Target, a disease resistance protein from Brassica carinata (possibly a single domain of it): MDMSYSLNLKEVPNLSNATNLETLILNACESLVEIPTWFQNLSRLKNLKMVGCKKLEVLPININLKSLCHLDLSHCTQLKTFPEISTSIEYLDLEYTGVEEVPSSIRSWPNLAKLSMPGYKSLRMFPDVLDSME

Starting design, a 71-residue minibinder: NKKEERIMKILEDFVEDVKKAIKKAKSKEAKYDIFMNASEVIFSIAKKQSEKVRIYGNSLWYDLWQFVKKQ

Modelled complex:
Amino acid sequence: MDMSYSLNLKEVPNLSNATNLETLILNACESLVEIPTWFQNLSRLKNLKMVGCKKLEVLPININLKSLCHLDLSHCTQLKTFPEISTSIEYLDLEYTGVEEVPSSIRSWPNLAKLSMPGYKSLRMFPDVLDSME
Amino acid sequence: NKKEERIMKILEDFVEDVKKAIKKAKSKEAKYDIFMNASEVIFSIAKKQSEKVRIYGNSLWYDLWQFVKKQ
């Protein structure tokens, strides 16, 4: 399912009945603020792509997307919390996010094959946010 | 097994060399660039190995991330 460029979408429509959904693409959903807890009902979801969800900042706690393999959160510039939403992840992209802390639980993610952290460049993406907080 | 132990030793030795390179780098940007390249190497070596080796690679990666942040 591809819902890319839904610029006014503030929340994902409830897809908890789509139990066979393997791929969800929400790229450039620039008004989307959160990943809701009902995502854990997507028991076959393997690929979640949310590239450029510029207002995404809320992640659910105490959930496990049991089939998730690929999570792309790159360019989610407001995201500051490490996504602890699945231990089955093979590929996690956090480039151009504000995520700086990694939980020690990462040591126990058995399938992890790639983890892309924001580098020095992600720190330079904060100046505009800091200016707006004055 | 002996193959697993050999690969884990290769990863350990690599991470120690990376730490030395990070210490010698003159800017925070250069230190993070060295870390990002090393991260790709760690995962490239570990991804085709047993779960034990992959989990060990994760631990080495985590320790290296904590190291580079303190620099």
């Amino acid at each position: 399912m591809d819902m890319s460029y839904s610029l006014n979408l503030k929340e994902v429509p409830n897809l908890s009945n789509a139990t066979n959904l393997e791929t969800l693409i929400l790229n450039a959903c620039e008004s989307l603020v959160e990943i809701p807890t009902w995502f854990q009902n997507l028991s076959r979801l393997k690929n979640l792509k949310m590239v450029g969800c510029k207002k995404l900042e809320v992640l659910p706690i105490n959930i496990n997307l049991k089939s998730l393999c690929h999570l792309d959160l790159s360019h989610c510039t407001q995201l500051k919390t490490f996504p602890e939403i699945s231990t089955s992840i093979e590929y996690l992209d956090l480039e151009y996010t504000g995520v700086e802390e990694v939980p020690s639980s990462i040591r126990s993610w058995p399938n992890l094959a790639k983890l892309s952290m924001p580098g020095y460049k992600s720190l330079r993406m904060f100046p505009d946010v800091l200016d707006s907080m004055e | 097994n002996k193959k697993e132990e050999r690969i884990m030793k290769i990863l350990e030795d690599f991470v120690e060399d990376v730490k030395k390179a990070i210490k010698k780098a003159k800017s925070k940007e250069a230190k993070y660039d060295i870390f990002m390249n090393a991260s790709e190497v760690i995962f490239s070596i570990a991804k085709k190995q047993s779960e034990k080796v992959r989990i060990y690679g994760n631990s080495l990666w985590y320790d290296l991330w904590q190291f580079v942040k303190k620099q």

The site ran from Glu100 to Val129 of the target and consisted mostly of loops, with short helical and strand segments. In the starting model, the binder's third helix lay along target residues 100 to 117, while its second helix met Leu112 to Leu115 and Tyr120. Below, residues numbered up to 71 are the binder's and higher numbers are the target's. All structures and outcomes were computed, and none was confirmed by experiment. Each mutant was made from, and compared with, the template, meaning the best design up to that point.

Mutant 1 combined glutamate 29 to alanine, glutamate 51 to lysine and arginine 54 to serine, and came out behind in the prediction. It could not be placed reliably on the target. Glu29 had rested on Tyr120 and Glu51 on Pro110, while Arg54 had hydrogen-bonded to the Pro110 backbone, a reach that serine probably could not match.

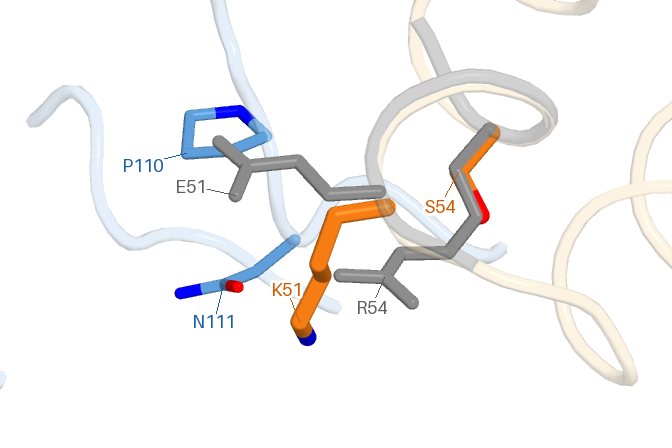
Arginine 54 to serine and glutamate 51 to lysine near target Pro110 and Asn111, with old side chains gray, new ones orange and target residues blue. Only one of the repeated predictions is pictured each time, with dashes for its possible hydrogen bonds; some don't hold up in repeat predictions, and the text doesn't count them.

Swapping methionine 36 to alanine and alanine 46 to lysine left the prediction essentially unchanged. In the second helix, Met36 had only grazed the target, whereas Ala36 lay against Tyr120. Lys46 added a hydrogen bond to the Leu112 backbone and Lys47 met Ala113, but these contacts brought no net gain, and the template stayed.

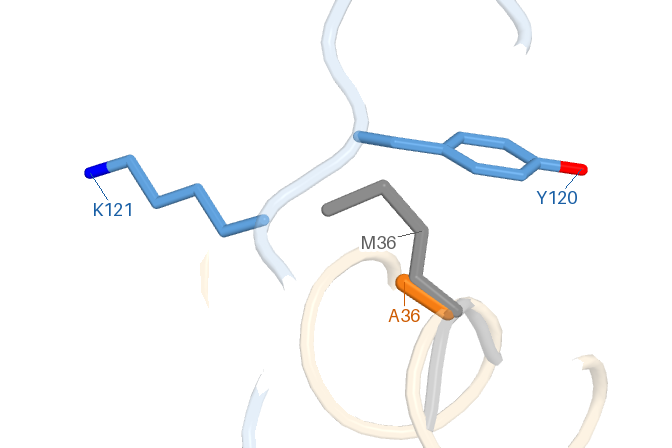
Methionine 36 to alanine near target Tyr120 and Lys121.

Mutant 3, with isoleucine 55 to tyrosine, asparagine 58 to valine and serine 59 to glutamate, was expected to hurt binding. No dependable pose emerged. Ile55 had contacted Pro110 and Ser59 had contacted Arg107, while Asn58 had hydrogen-bonded to the backbone of Ile106 and Trp109. Valine's side chain cannot form such bonds, which may have contributed.

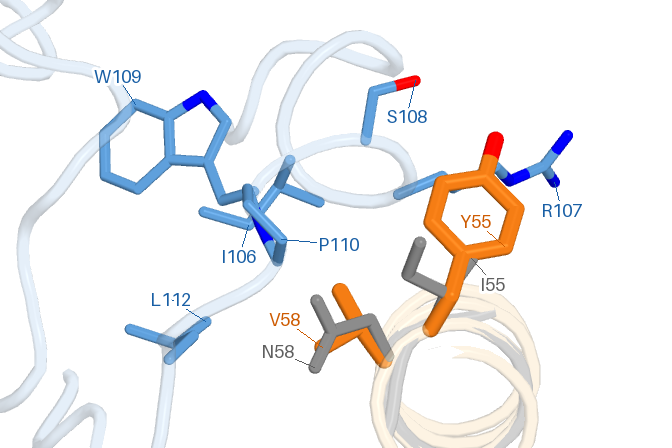
Asparagine 58 to valine and isoleucine 55 to tyrosine beside target Ile106 to Pro110 and Leu112.

Tryptophan 65 to isoleucine with lysine 69 to arginine also came out behind, its placement uncertain. Near the end of the third helix, Trp65 had covered Val102 and Met117, and Lys69 had bonded to the Glu100 backbone and formed a salt bridge with Glu101. Arginine kept the charge, so losing the broad aromatic ring was a plausible, though unproven, cause.

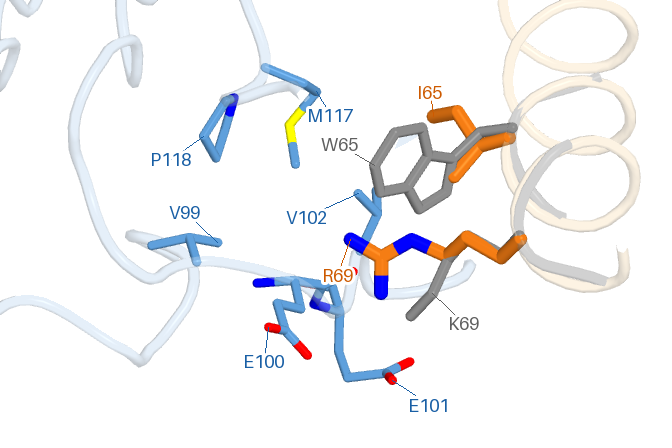
Tryptophan 65 to isoleucine and lysine 69 to arginine near target Glu100, Glu101, Val102 and Met117.

In mutant 5, glutamate 51 to phenylalanine, arginine 54 to alanine and isoleucine 55 to glutamate were together expected to hurt. The model settled on no clear pose. All three original residues had engaged Pro110, and the swaps removed a hydrogen-bond donor and put a charge where a nonpolar side chain had met the proline ring.

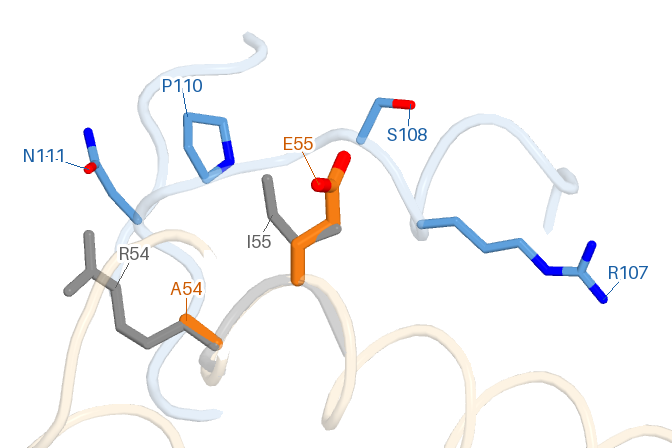
Isoleucine 55 to glutamate and arginine 54 to alanine near target Arg107, Ser108, Pro110 and Asn111.

Isoleucine 45 to lysine, serine 59 to alanine and valine 68 to leucine came out level with the template and were not kept. Lys45 made new contact with Leu130 and Met133, Ala59 touched Arg107 as serine had, and position 68 stayed clear of the target. Tyr32 reached Gly119 and Asp33 reached Ser122, gains perhaps offset by the loss of the salt bridge from Asp63 to Arg107.

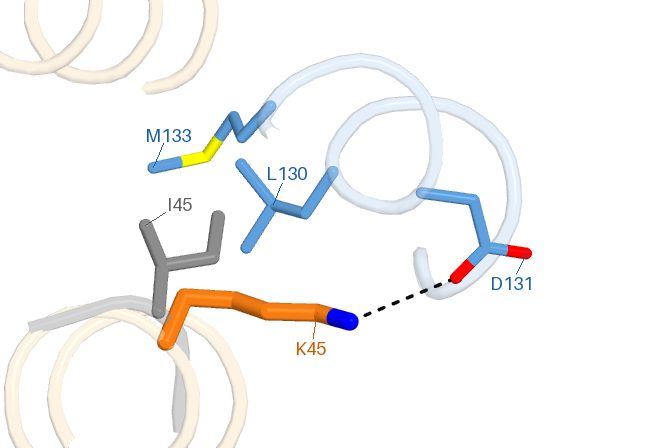
Isoleucine 45 to lysine near target Leu130, Asp131 and Met133.

Mutant 7 paired methionine 36 to serine with serine 59 to proline and fell behind in the prediction. It lacked a trustworthy pose. Met36 had contributed little contact, but position 59 faced Arg107 from within the third helix, where proline would break backbone hydrogen bonding and could have distorted the binding face.

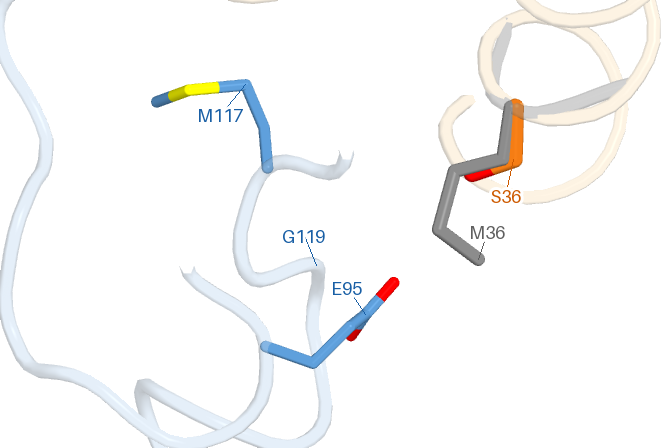
Methionine 36 to serine near target Glu95, Met117 and Gly119.

Isoleucine 55 to leucine, serine 59 to aspartate and tryptophan 65 to tyrosine came out ahead in the prediction and formed the new template. Leu55 touched Ser108 as well as Pro110, and Asp59 took over the salt bridge to Arg107 from Asp63. Tyr65 gave up Met117 but stayed on Val102, hydrogen-bonding to its backbone and to Glu101. Elsewhere, Lys47 gained Ala113, while Phe43 lost Leu115 and Tyr62 lost Val102. Each swap suited its neighbors chemically, and none could be credited alone.

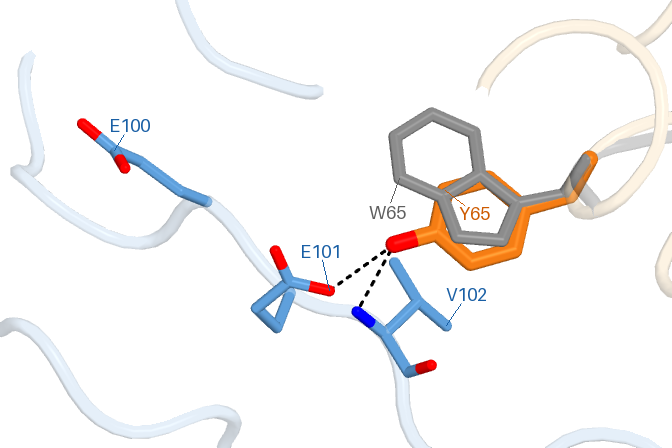
Tryptophan 65 to tyrosine beside target Glu100, Glu101 and Val102.

Arginine 6 to threonine with asparagine 37 to arginine made no appreciable difference to the prediction, so the template stood. Position 6, in the first helix, was off the interface. Asn37 had hydrogen-bonded to the backbone of Lys121 and Leu123, whereas Arg37 held no lasting contact in a shifted pose, suggesting that those bonds were dispensable.

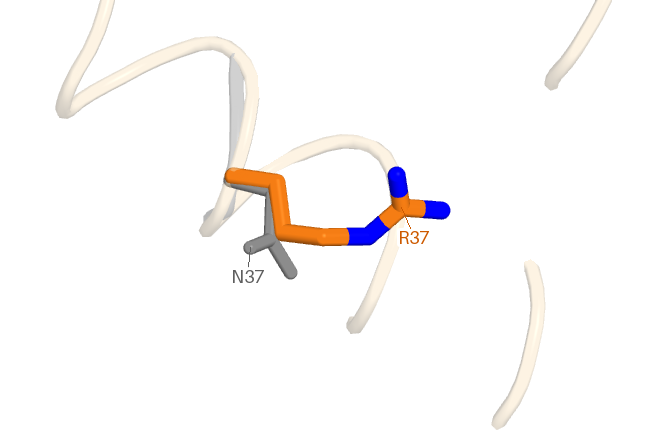
Asparagine 37 to arginine, with no target residue close enough to be drawn.

Mutant 10, carrying aspartate 33 to glutamate and tyrosine 65 to tryptophan, was expected to hurt. Glu33 reached Leu123, where aspartate had only brushed the target, and Met36 and Phe43 gained contacts. Trp65 remained on Val102 but lacked tyrosine's hydrogen bonds. Either that loss or a carboxylate against nonpolar Leu123 could have been responsible.

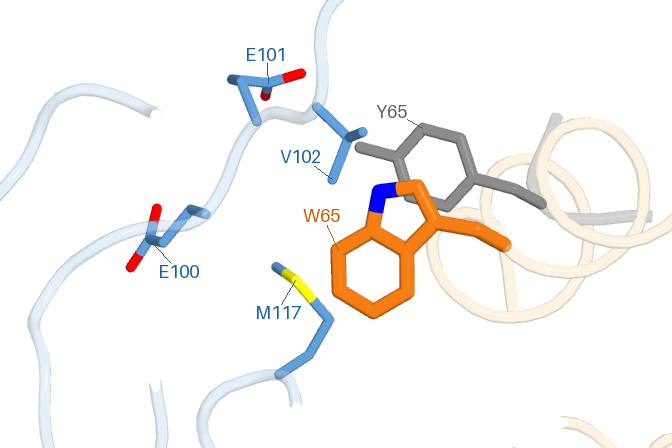
Tyrosine 65 to tryptophan near target Glu100 to Val102 and Met117.

Phenylalanine 14 to tryptophan, phenylalanine 43 to alanine and asparagine 58 to aspartate came out far behind. The binder could no longer be positioned with confidence. Phe14 had lain against Phe126 and Val129, and Phe43 against Leu112 and Ala113, a surface alanine is too small to cover. Aspartate, although shaped like asparagine, cannot donate hydrogen bonds to backbone carbonyls such as those of Ile106 and Trp109.

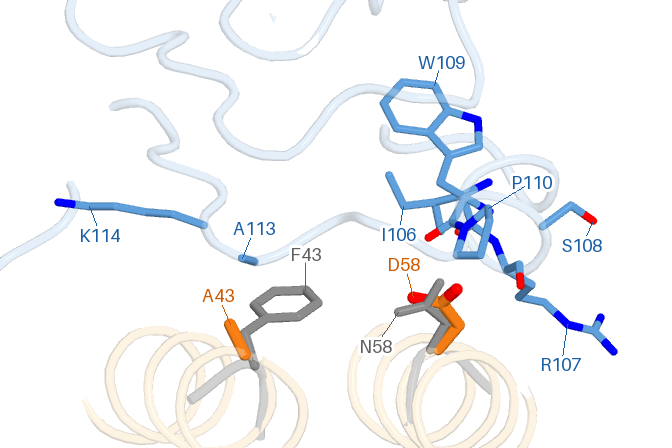
Asparagine 58 to aspartate and phenylalanine 43 to alanine near target Ile106 to Pro110, Ala113 and Lys114.

The swaps isoleucine 10 to phenylalanine and isoleucine 45 to methionine were expected to hurt. Both positions kept their contact with Met133, while Phe10 added Val129 and Met45 added Leu130. The wider nonpolar contact did not explain the decline.

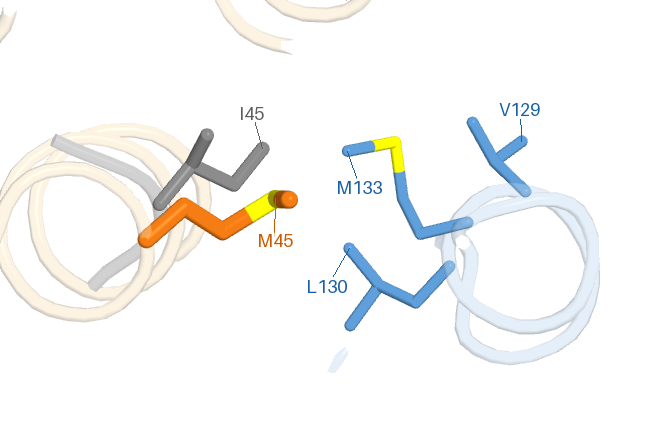
Isoleucine 45 to methionine near target Val129, Leu130 and Met133.

Mutant 13 joined arginine 6 to glutamate with glutamate 51 to leucine and trailed the template in the prediction. Position 6 remained away from the target, and Leu51 rested on Pro110 as glutamate had, so the contacts offered no clear reason.

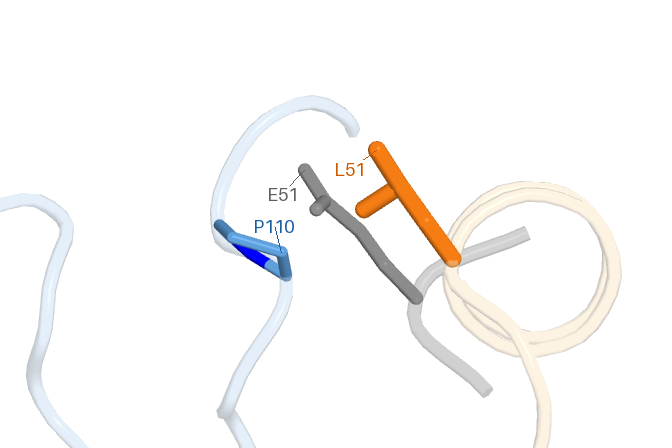
Glutamate 51 to leucine beside target Pro110.

Aspartate 33 to leucine with alanine 46 to lysine came out far ahead, and this mutant became the template. Lys46 reached the Leu112 backbone with a hydrogen bond unavailable to alanine, while Leu33 made no steady contact. Phe43 regained Leu115, Asn58 bonded to the Arg107 backbone, and Tyr62 traded contact with Ile106 for a bond to the Ser104 backbone. Lys46 had formed the same bond in mutant 2 without net benefit, so the gain may have depended on Leu33 or on the other differences between those designs.

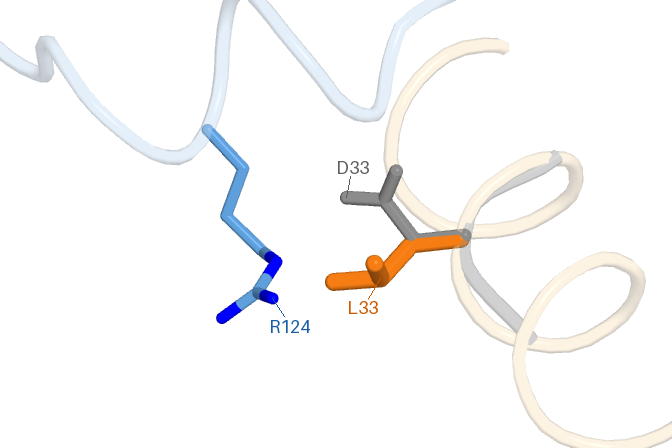
Aspartate 33 to leucine near target Arg124.

Phenylalanine 35 to isoleucine, methionine 36 to alanine and isoleucine 45 to lysine were jointly expected to hurt. The pose shifted, bringing Ile35 and Ala36 onto Tyr120, Lys45 onto Met133, and the first helix against Phe126 and Met133. Tyr62 lost its bond to Ser104, and the new peripheral contacts apparently did not compensate for the rearrangement.

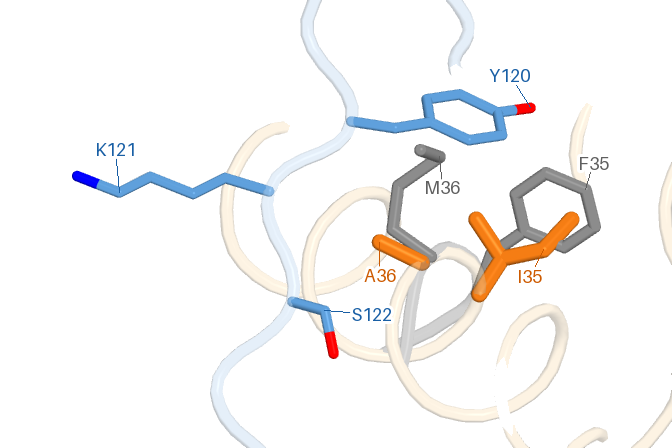
Methionine 36 to alanine and phenylalanine 35 to isoleucine near target Tyr120, Lys121 and Ser122.

With glutamate 40 to lysine and lysine 46 to glycine, mutant 16 dropped far behind in the prediction. Position 40 had no stable contact either way. Gly46 lost the bond to Leu112, and the bonds from Asn58 to Arg107 and from Tyr62 to Ser104 disappeared too. This was consistent with a supporting role for Lys46, although helix weakening by glycine or the charge reversal at 40 may also have mattered.

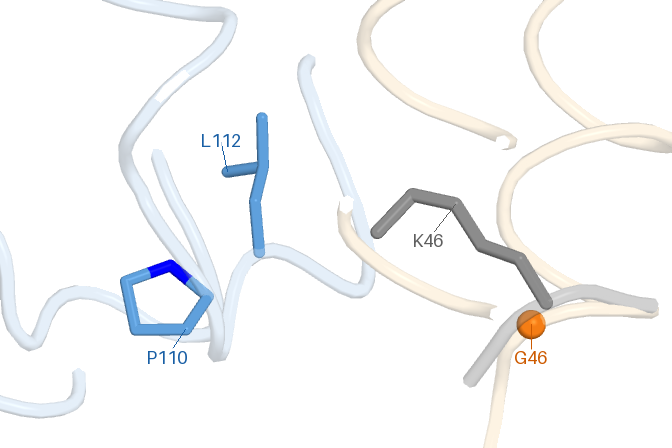
Lysine 46 to glycine near target Pro110 and Leu112.

Lysine 28 to glutamate with phenylalanine 43 to tyrosine was expected to hurt greatly. Position 28 stayed out of contact. Phe43 had spanned Leu112, Ala113 and Leu115, but Tyr43 kept only Ala113. The binder shifted, gaining some contacts through Asp59 and Tyr62 while losing others at Lys47, Arg54 and Asn58. The added hydroxyl probably fitted this nonpolar patch poorly.

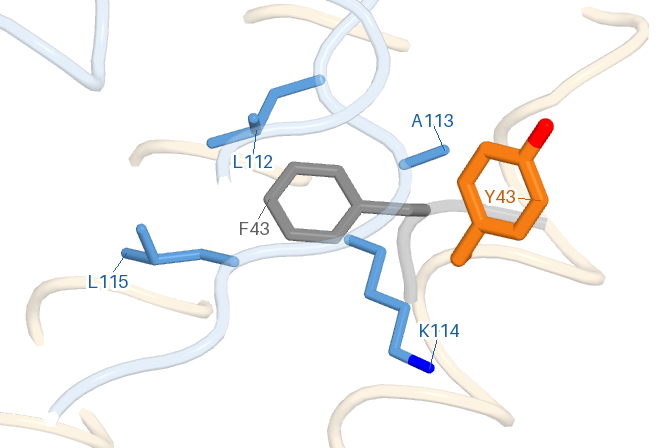
Phenylalanine 43 to tyrosine beside target Leu112 to Leu115.

Lysine 28 to glycine with tyrosine 65 to tryptophan moved ahead in the prediction and was adopted as the template. Gly28 lightly touched Tyr120. Trp65 gave up the hydrogen bond to Val102 but covered both Val102 and Met117, while Arg54 lost packing on Pro110 and Tyr62 its bond to Ser104. The same swap at 65 had been part of the weaker mutant 10, where it did not reach Met117, so its value seemed to depend on context.

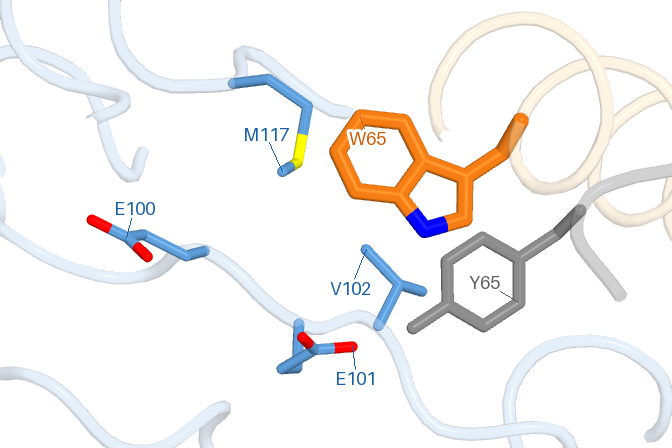
Tyrosine 65 to tryptophan beside target Glu100, Glu101, Val102 and Met117.

Mutant 19, with methionine 36 to alanine and asparagine 37 to aspartate, came out far behind. No reliable pose was found. In this template Met36 only skimmed Met117 and Asn37 had no steady partner, so the contacts did not account for so large a decline.

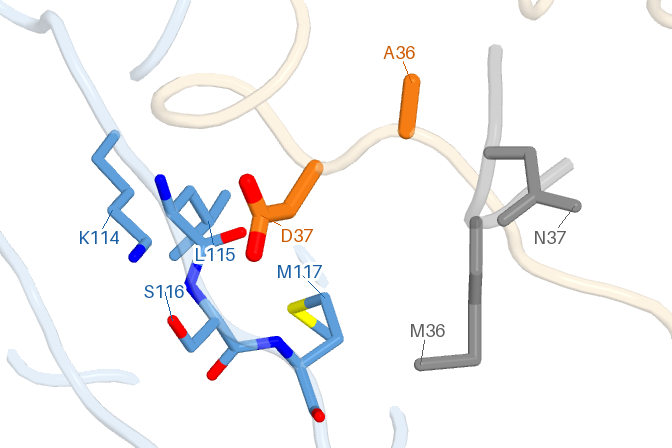
Asparagine 37 to aspartate and methionine 36 to alanine near target Lys114 to Met117.

The best design overall was mutant 18, which came out far ahead of the start and had a confidently predicted interface. It carried Gly28, Leu33, Lys46, Leu55 and Asp59, with position 65 back at tryptophan.

Final design: NKKEERIMKILEDFVEDVKKAIKKAKSGEAKYLIFMNASEVIFSIKKKQSEKVRLYGNDLWYDLWQFVKKQ

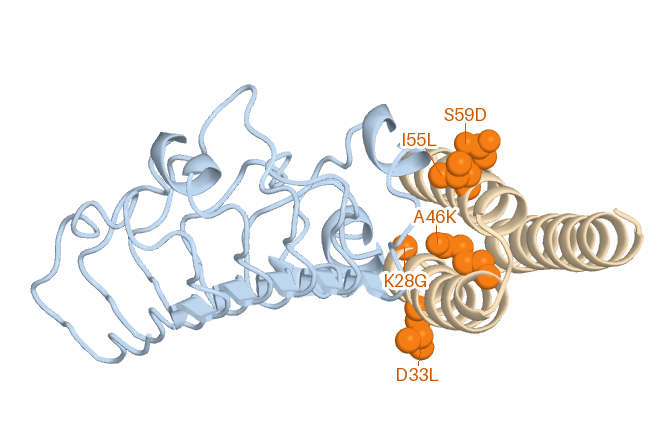
The final complex, with the target pale blue, the binder pale orange and side chains that differ from the start as orange spheres.

Overall, the predictions favored a binder that combined nonpolar packing with hydrogen bonds to the target's exposed backbone. Packing came from Phe43 on Leu112 to Leu115, Leu55 on Ser108 and Pro110, Trp61 on Val102, Ile106 and Leu115, and Tyr62 on Pro103, Ser104 and Arg107. Position 65 suited a large aromatic ring over Val102, and Glu29 and Tyr32 covered Tyr120. Hydrogen-bond donors were favored at Lys46 for Leu112, Arg54 for Pro110, and Asn58 for Ile106 and Trp109, with a positive charge at Lys69 facing Glu101. Leu33 and Asp59 arrived in improved mutants but held no steady contact in the final model.

The predictions disfavored mutants that shrank Phe43 or gave it a hydroxyl, removed the donors at 46, 54 or 58, placed isoleucine at 65, or put proline into the third helix. Extra contact around Met133 brought no predicted benefit. Because every mutant carried more than one swap, these preferences remained inferences from combinations.